A binder for this site on a DUF1684 domain-containing protein, from the Bacteroidota/Chlorobiota group, faces a mixed surface: oily and aromatic side chains lie among acidic and basic ones. Covering the former can also strip water from the latter, which then need suitable partners.

The target sequence is: MVYDETAIIERRNEIDDFFASDASSPLKEEQKSIFKGLQYFPPSEDFTFFASFTKSPNPDTVMLLTSKGAEKRAMLHFGTLSFSLQDGQNHTLSAFKSLSNNDGILFIPFKDKTNGFDTYEAGRYIELEEEPNQEEYFLDFNRAYNPYCAYNKEYSCPLVPKENALSFSIKAGEKRPVLQ

The starting design, a 66-residue minibinder, is: RRRRRKLLDDLKSGKISIVKILEEVSDDDDVDVEEIEKYFKDNDDISEFAMLTIIKLKKRQRRKKQ

The two are predicted to dock like this:
């Protein structure tokens, strides 16, 4: 996979349509009536990386905290993505898998220095399609999206584990909600 | 007439991934999109991949009726 601005914009348009009109949208009905689209940074190739992936030899079940205080969500700690910035600094993100779906998705909750300023305070998510024995993934932060609990607190959303708090600003992907 | 596919069983078992369903399912297949959607909602699975795939399956069904 490579950086593809057109695919990013098409995906964003599809999500906007879903939020605005679908019965399964996380927006409450009053929010749908004033919805003008999700907020995004402009697509940028600067926040794309070819990340090396190291699968956990014995994936452990971990309990992630959720946005609903007392609730936790069991997930598999499936492996670690490693990537480097242009200045040579290395960063890692733990990747998780759902126990209840064998759906081929790697789940990557993350925080960065934009949270609470340009982006949602609790962090954002990226999903990758798992491929067997893959040792490298295209990590495109332009696909970062907000948890549904950023729009509707009735949802129980995994919180970002401490090891996934990145020490730099990711000015790509979905920005903080502007809904009332 | 074509046999109804048991896509939910295949999703649960991992025989097919939600992101690859659109490559596996033709316009002629009889897909129970509502069953798939309910499964992801009931499991509190708010995956963006799953949501977008369900949207595309619904659009295919709508076009088939026209």

All structures here are computer models, and effects on binding are predicted from them, not measured. Each candidate carries replacements in the binder and is compared with the incumbent, the best design so far.

What happens with aspartate in place of Glu48 and tyrosine in place of Lys58? In the binder's fourth helix, Glu48 forms a salt bridge with target Arg11, rests against Ile15 and Tyr145, and hydrogen-bonds through its backbone to Glu127; Lys58 pairs with target Asp22.

The predicted effect is strongly negative, and the starting design stays. The candidate cannot be placed reliably on the target, so its contacts are unknown and neither replacement can be singled out.

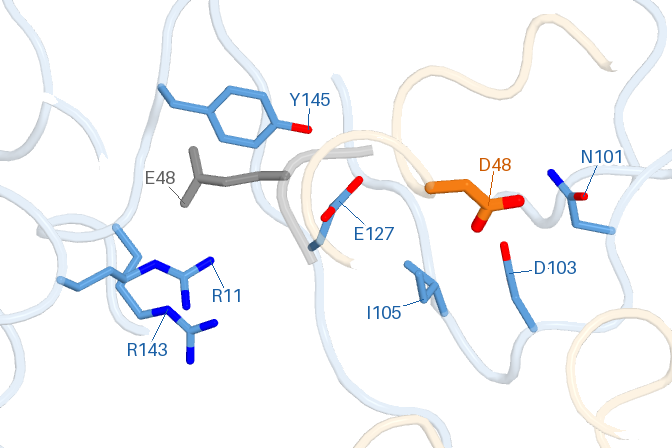
Aspartate (orange) in place of Glu48 (gray), overlaid on the earlier pose, with target residues including Arg11, Glu127 and Tyr145 in blue. Only one of the repeated predictions is pictured each time, with dashes for its possible hydrogen bonds; the discussion ignores those that don't recur across predictions.

Glu37, in the binder's third helix, hydrogen-bonds to target Ser24 and lies near the like-charged Asp22. How does alanine in its place fare?

Predicted binding is essentially unchanged, so Glu37 stays. Alanine makes no lasting contact, and relief from repulsion may offset the lost hydrogen bond.

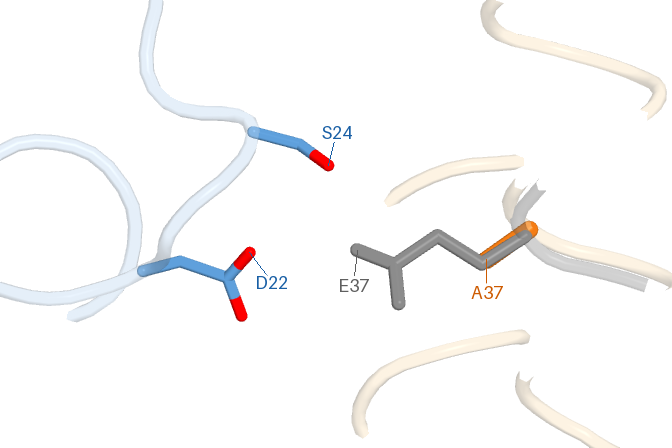
Alanine in place of Glu37, with target Asp22 and Ser24.

What about aspartate in place of Asn43, a third-helix residue that only grazes target Ser100?

The predicted effect is neutral, and the incumbent remains. Aspartate gains a hydrogen bond to Ser100, perhaps worth no more than the bonds to water it displaces.

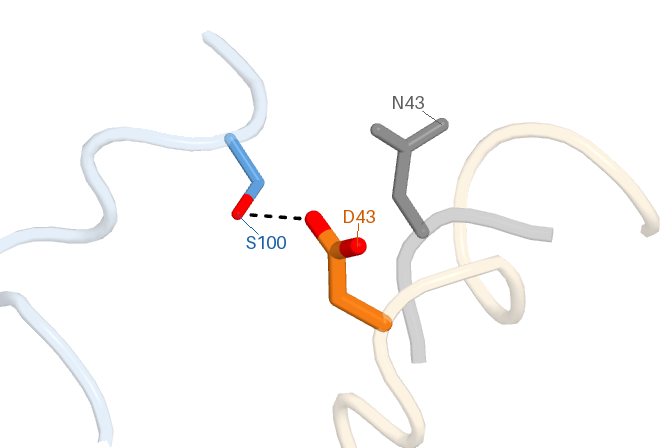
Aspartate in place of Asn43, with target Ser100.

Leu52, in the binder's fourth helix, leans on target Arg11. What does phenylalanine in its place do?

It leaves predicted binding about level, and leucine is kept. The ring reaches target Arg11, Glu14 and Ile15, but binder Tyr39 and Ser47 lose hydrogen bonds, possibly cancelling the gain.

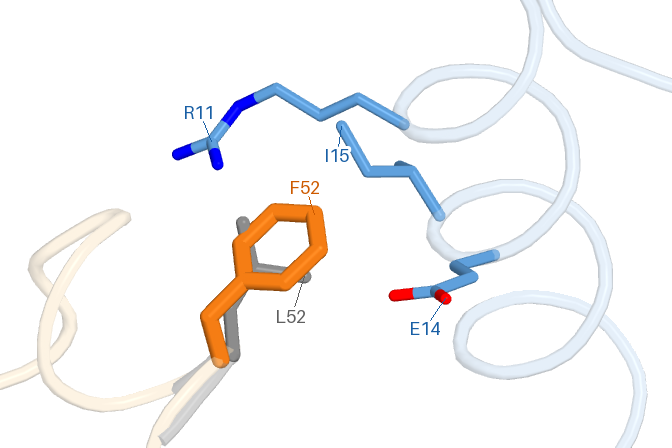
Phenylalanine in place of Leu52, with target Arg11, Glu14 and Ile15.

What follows from arginine in place of Glu48, whose side chain pairs with target Arg11 and touches Ile15 and Tyr145?

This replacement is predicted to strengthen binding, and the candidate becomes the incumbent. Arginine gives up the salt bridge, keeps the contacts with target Ile15, Tyr145 and Glu127, and adds a backbone hydrogen bond to Tyr145. Elsewhere, binder Met51 meets target Ile15 and binder Lys59 pairs with target Glu14. A positive side chain may sit more comfortably near Glu127, letting the helix settle.

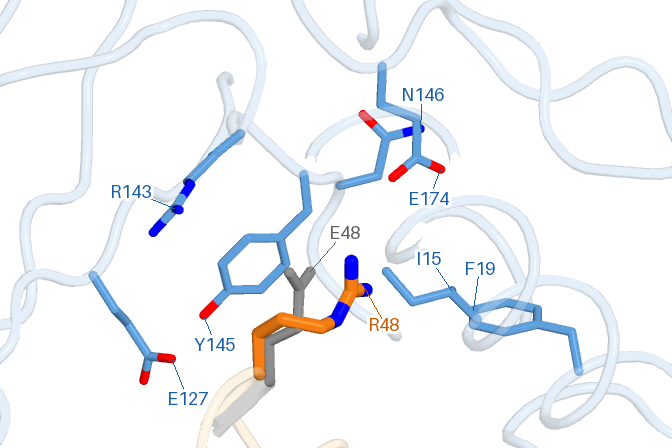
Arginine in place of Glu48, with target residues including Ile15, Glu127, Tyr145 and Glu174.

How does alanine in place of Ser17, a loop residue resting against target Asp103, compare?

The prediction hardly moves, so serine stays. Alanine only brushes the target loop from Asn102 to Gly104, but binder Val19 gains a backbone hydrogen bond with Asp103, which may compensate.

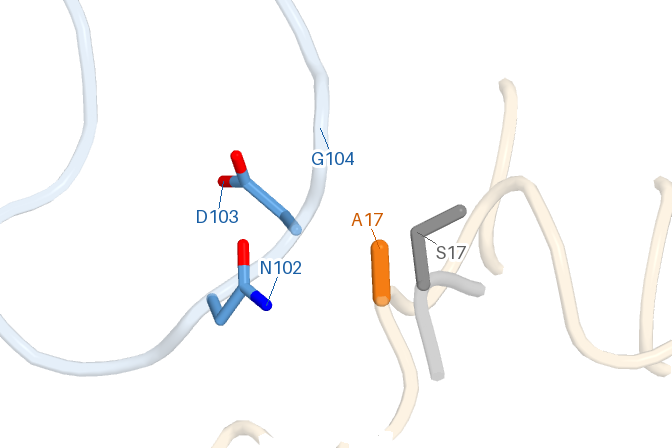
Alanine in place of Ser17, with target Asn102, Asp103 and Gly104.

What comes of lysine in place of Arg48 together with tyrosine in place of Lys59? Arg48 touches target Ile15 and Tyr145, with backbone hydrogen bonds to Glu127 and Tyr145, while Lys59 pairs with target Glu14.

The pair is predicted to weaken binding greatly and is dropped. Lysine keeps the packing but loses the hydrogen bond to Tyr145, and the new tyrosine finds no stable partner. Either that lost bond or the lost salt bridge could be responsible.

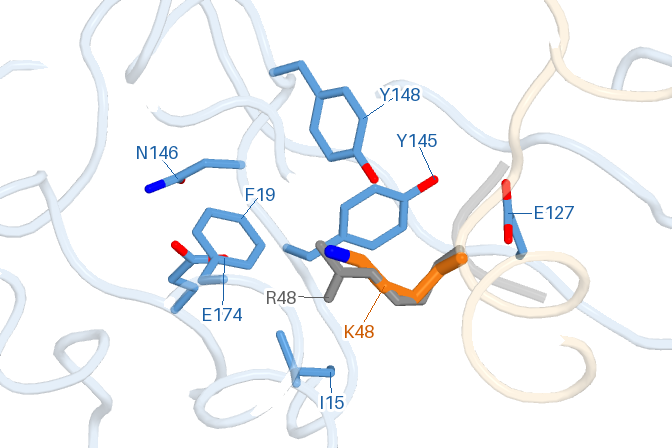
Lysine in place of Arg48, with target residues including Ile15, Glu127 and Tyr145.

Arg48 still lies against target Ile15 and Tyr145, and Lys56, on the same binder helix, pairs with target Glu14. What if glutamate stands in place of each?

The predicted effect is negative, so the incumbent holds. Glu48 forms salt bridges with target Arg11 and Arg143, but sits near the acidic Glu127 and loses the hydrogen bond to Tyr145; binder Glu56 makes no lasting contact. This fits the earlier preference for arginine at position 48, though both replacements may contribute.

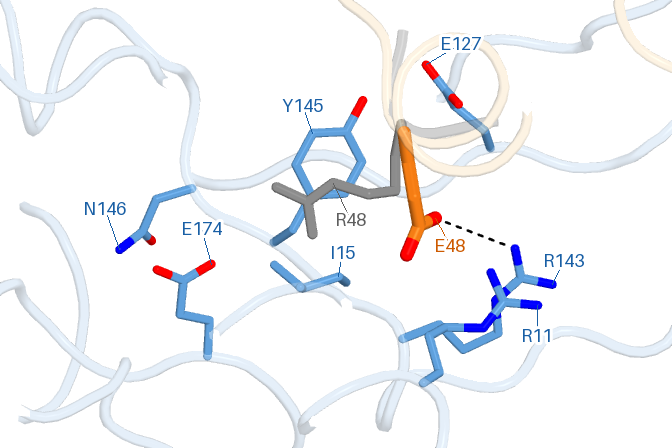
Glutamate in place of Arg48, with target residues including Arg11, Glu127 and Arg143.

What is the effect of glutamate in place of Lys12, a first-helix residue that scarcely reaches target Asn101?

It is predicted to weaken binding, and lysine is retained. Glutamate merely skims target Asn102, and binder Ser17 loses touch with target Asp103. These slight contacts do not clearly explain the result.

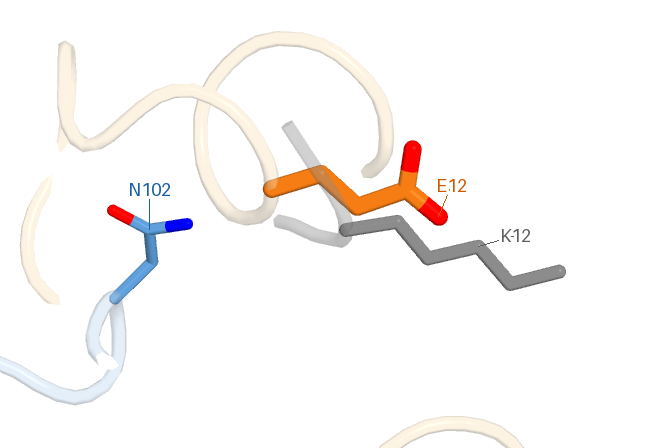
Glutamate in place of Lys12, with target Asn102.

Ile18, in the binder's second helix, lies against target Asp103. How does a candidate with threonine in its place do?

The predicted effect is positive, making this the new incumbent. Threonine still touches Asp103, and its backbone now hydrogen-bonds to the backbone of target Asn102 and Asp103; binder Val19 also bonds to the latter. A smaller, more polar side chain may let the main chains approach each other.

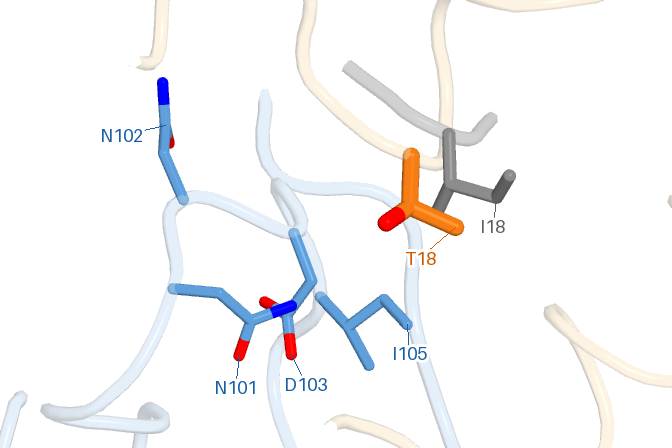
Threonine in place of Ile18, with target Asn101, Asn102, Asp103 and Ile105.

What results from lysine in place of Arg2 and threonine in place of Ile16? Both sit in binder loops, where Arg2 has no regular target contact and Ile16 just grazes target Asn102.

Together they are predicted to strengthen binding, and both are carried forward. Neither new residue holds on to the target. Binder Thr18 gains contact with target Ile105, while binder Lys20 and Lys56 lose salt bridges. The benefit may be indirect and cannot be assigned to either replacement.

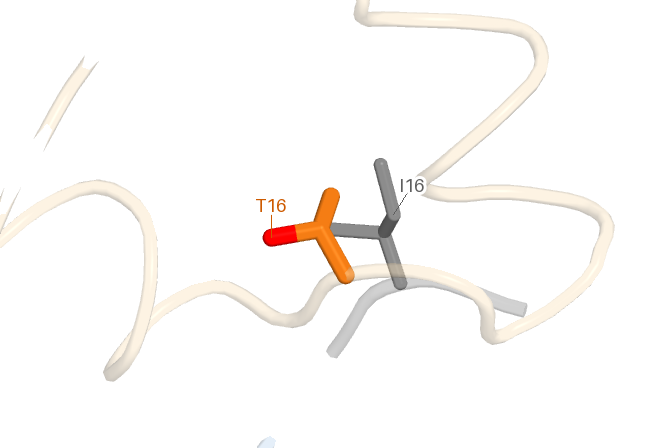
Threonine in place of Ile16, with no target residue near enough to show.

Binder loop residue Ile46 nestles against target Arg73, Phe107 and Pro158, and its backbone hydrogen-bonds to Tyr145. What does methionine in its place bring?

The predicted effect is negative, and isoleucine stays. Methionine lies against target Tyr148 and Tyr155 instead, and binder Asp45 loses its salt bridge with target Arg73. The compact, branched isoleucine probably fits the original niche better.

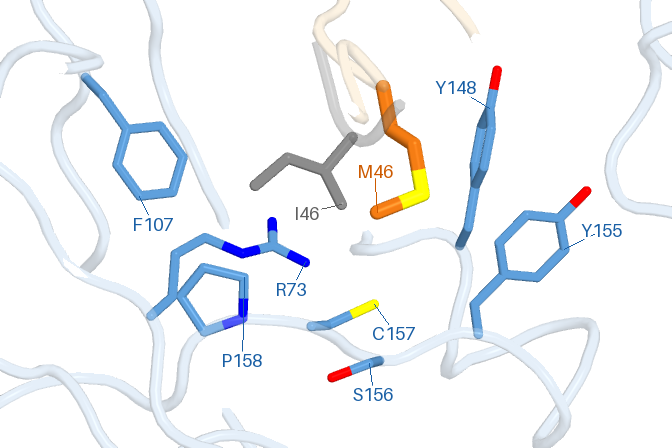
Methionine in place of Ile46, with target residues including Arg73, Phe107, Tyr148 and Tyr155.

How does aspartate in place of Leu52 fare, given that the leucine now touches target Arg11 and Ile15?

It is predicted to weaken binding sharply and is discarded. Aspartate forms a salt bridge with Arg11 but leaves Ile15, and binder Ile46 slips off target Phe107. Since phenylalanine is tolerated here in an earlier candidate, nonpolar coverage seems to matter more than charge pairing.

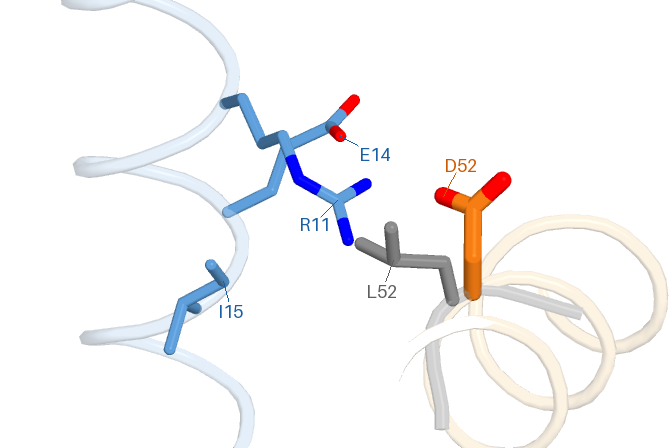
Aspartate in place of Leu52, with target Arg11, Glu14 and Ile15.

What about glutamine in place of Lys6 and glycine in place of Ser47, both in loops? Lys6 has no lasting target contact, whereas Ser47 hydrogen-bonds to target Glu127 and, through its backbone, to Tyr148.

Here the predicted effect is negative, leaving the incumbent in place. Glycine loses these bonds and only skims target Glu127 and Tyr145. Their loss and a looser loop are plausible causes, although glutamine's share is not separated.

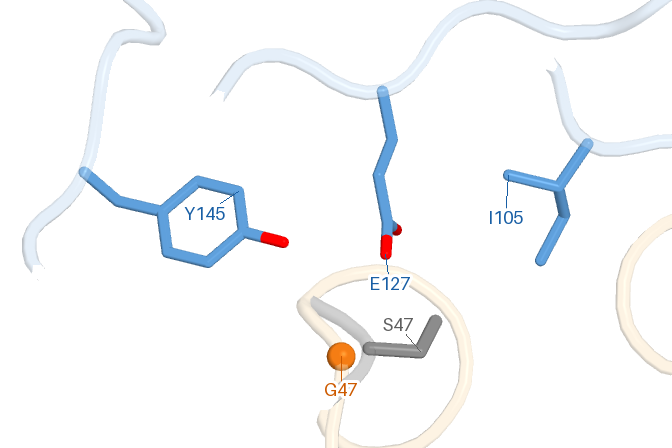
Glycine in place of Ser47, with target Ile105, Glu127 and Tyr145.

What happens when aspartate in place of Leu52 comes with tyrosine in place of Thr53? Leu52 covers target Arg11 and Ile15, while its helix neighbor has no consistent target contact.

The predicted effect is strongly negative, and neither is kept. Aspartate again pairs with Arg11, tyrosine finds no partner, and the binder shifts on the target. Aspartate alone incurs a large penalty, so it is the likely main cause.

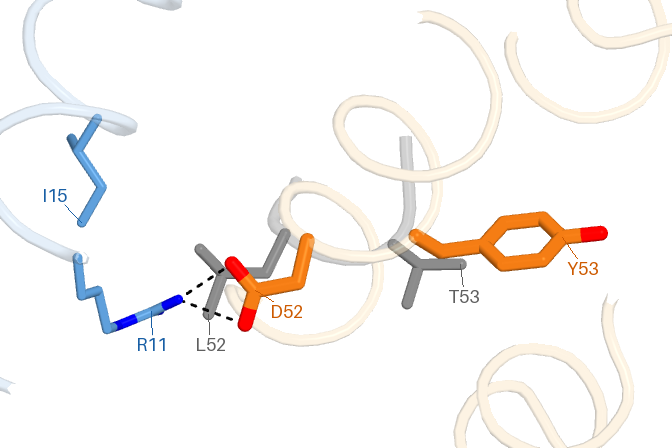
Aspartate in place of Leu52 and tyrosine in place of Thr53, with target Arg11 and Ile15.

The best design overall has lysine in place of Arg2, threonine in place of both Ile16 and Ile18, and arginine in place of Glu48. Its interface is modelled with confidence, and its predicted binding is far stronger than the starting design's.

Its sequence is: RKRRRKLLDDLKSGKTSTVKILEEVSDDDDVDVEEIEKYFKDNDDISRFAMLTIIKLKKRQRRKKQ

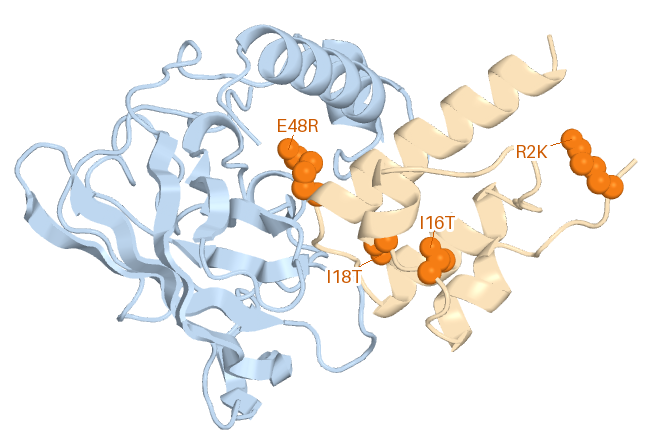
The final complex, with the target pale blue, the binder pale orange and the replaced side chains as orange spheres.

The predictions favor an interface built on the binder's fourth helix and the loop before it. They support branched, nonpolar Ile46 against target Arg73, Phe107 and Pro158, probably a hydrogen-bonding serine at 47, and arginine at 48 along target Ile15 and Tyr145. Position 52 suits a hydrophobic side chain, leucine or phenylalanine. At a second patch, threonine at 18 is favored, with backbone bonding to the target loop around Asp103.

In the final model, binder Phe49 covers target Ile105 and Leu128, and binder Met51, Ile54 and Ile55 gather on target Phe18, though these positions are untested. Binder Lys58 and Lys59 pair with target Asp22 and Glu14, respectively, and seem worth keeping, on the evidence of combined replacements only.

The predictions argue against acidic residues at binder positions 12, 48 and 52, and against methionine at 46. In particular, they do not favor giving up nonpolar contact with target Ile15 for a salt bridge with target Arg11.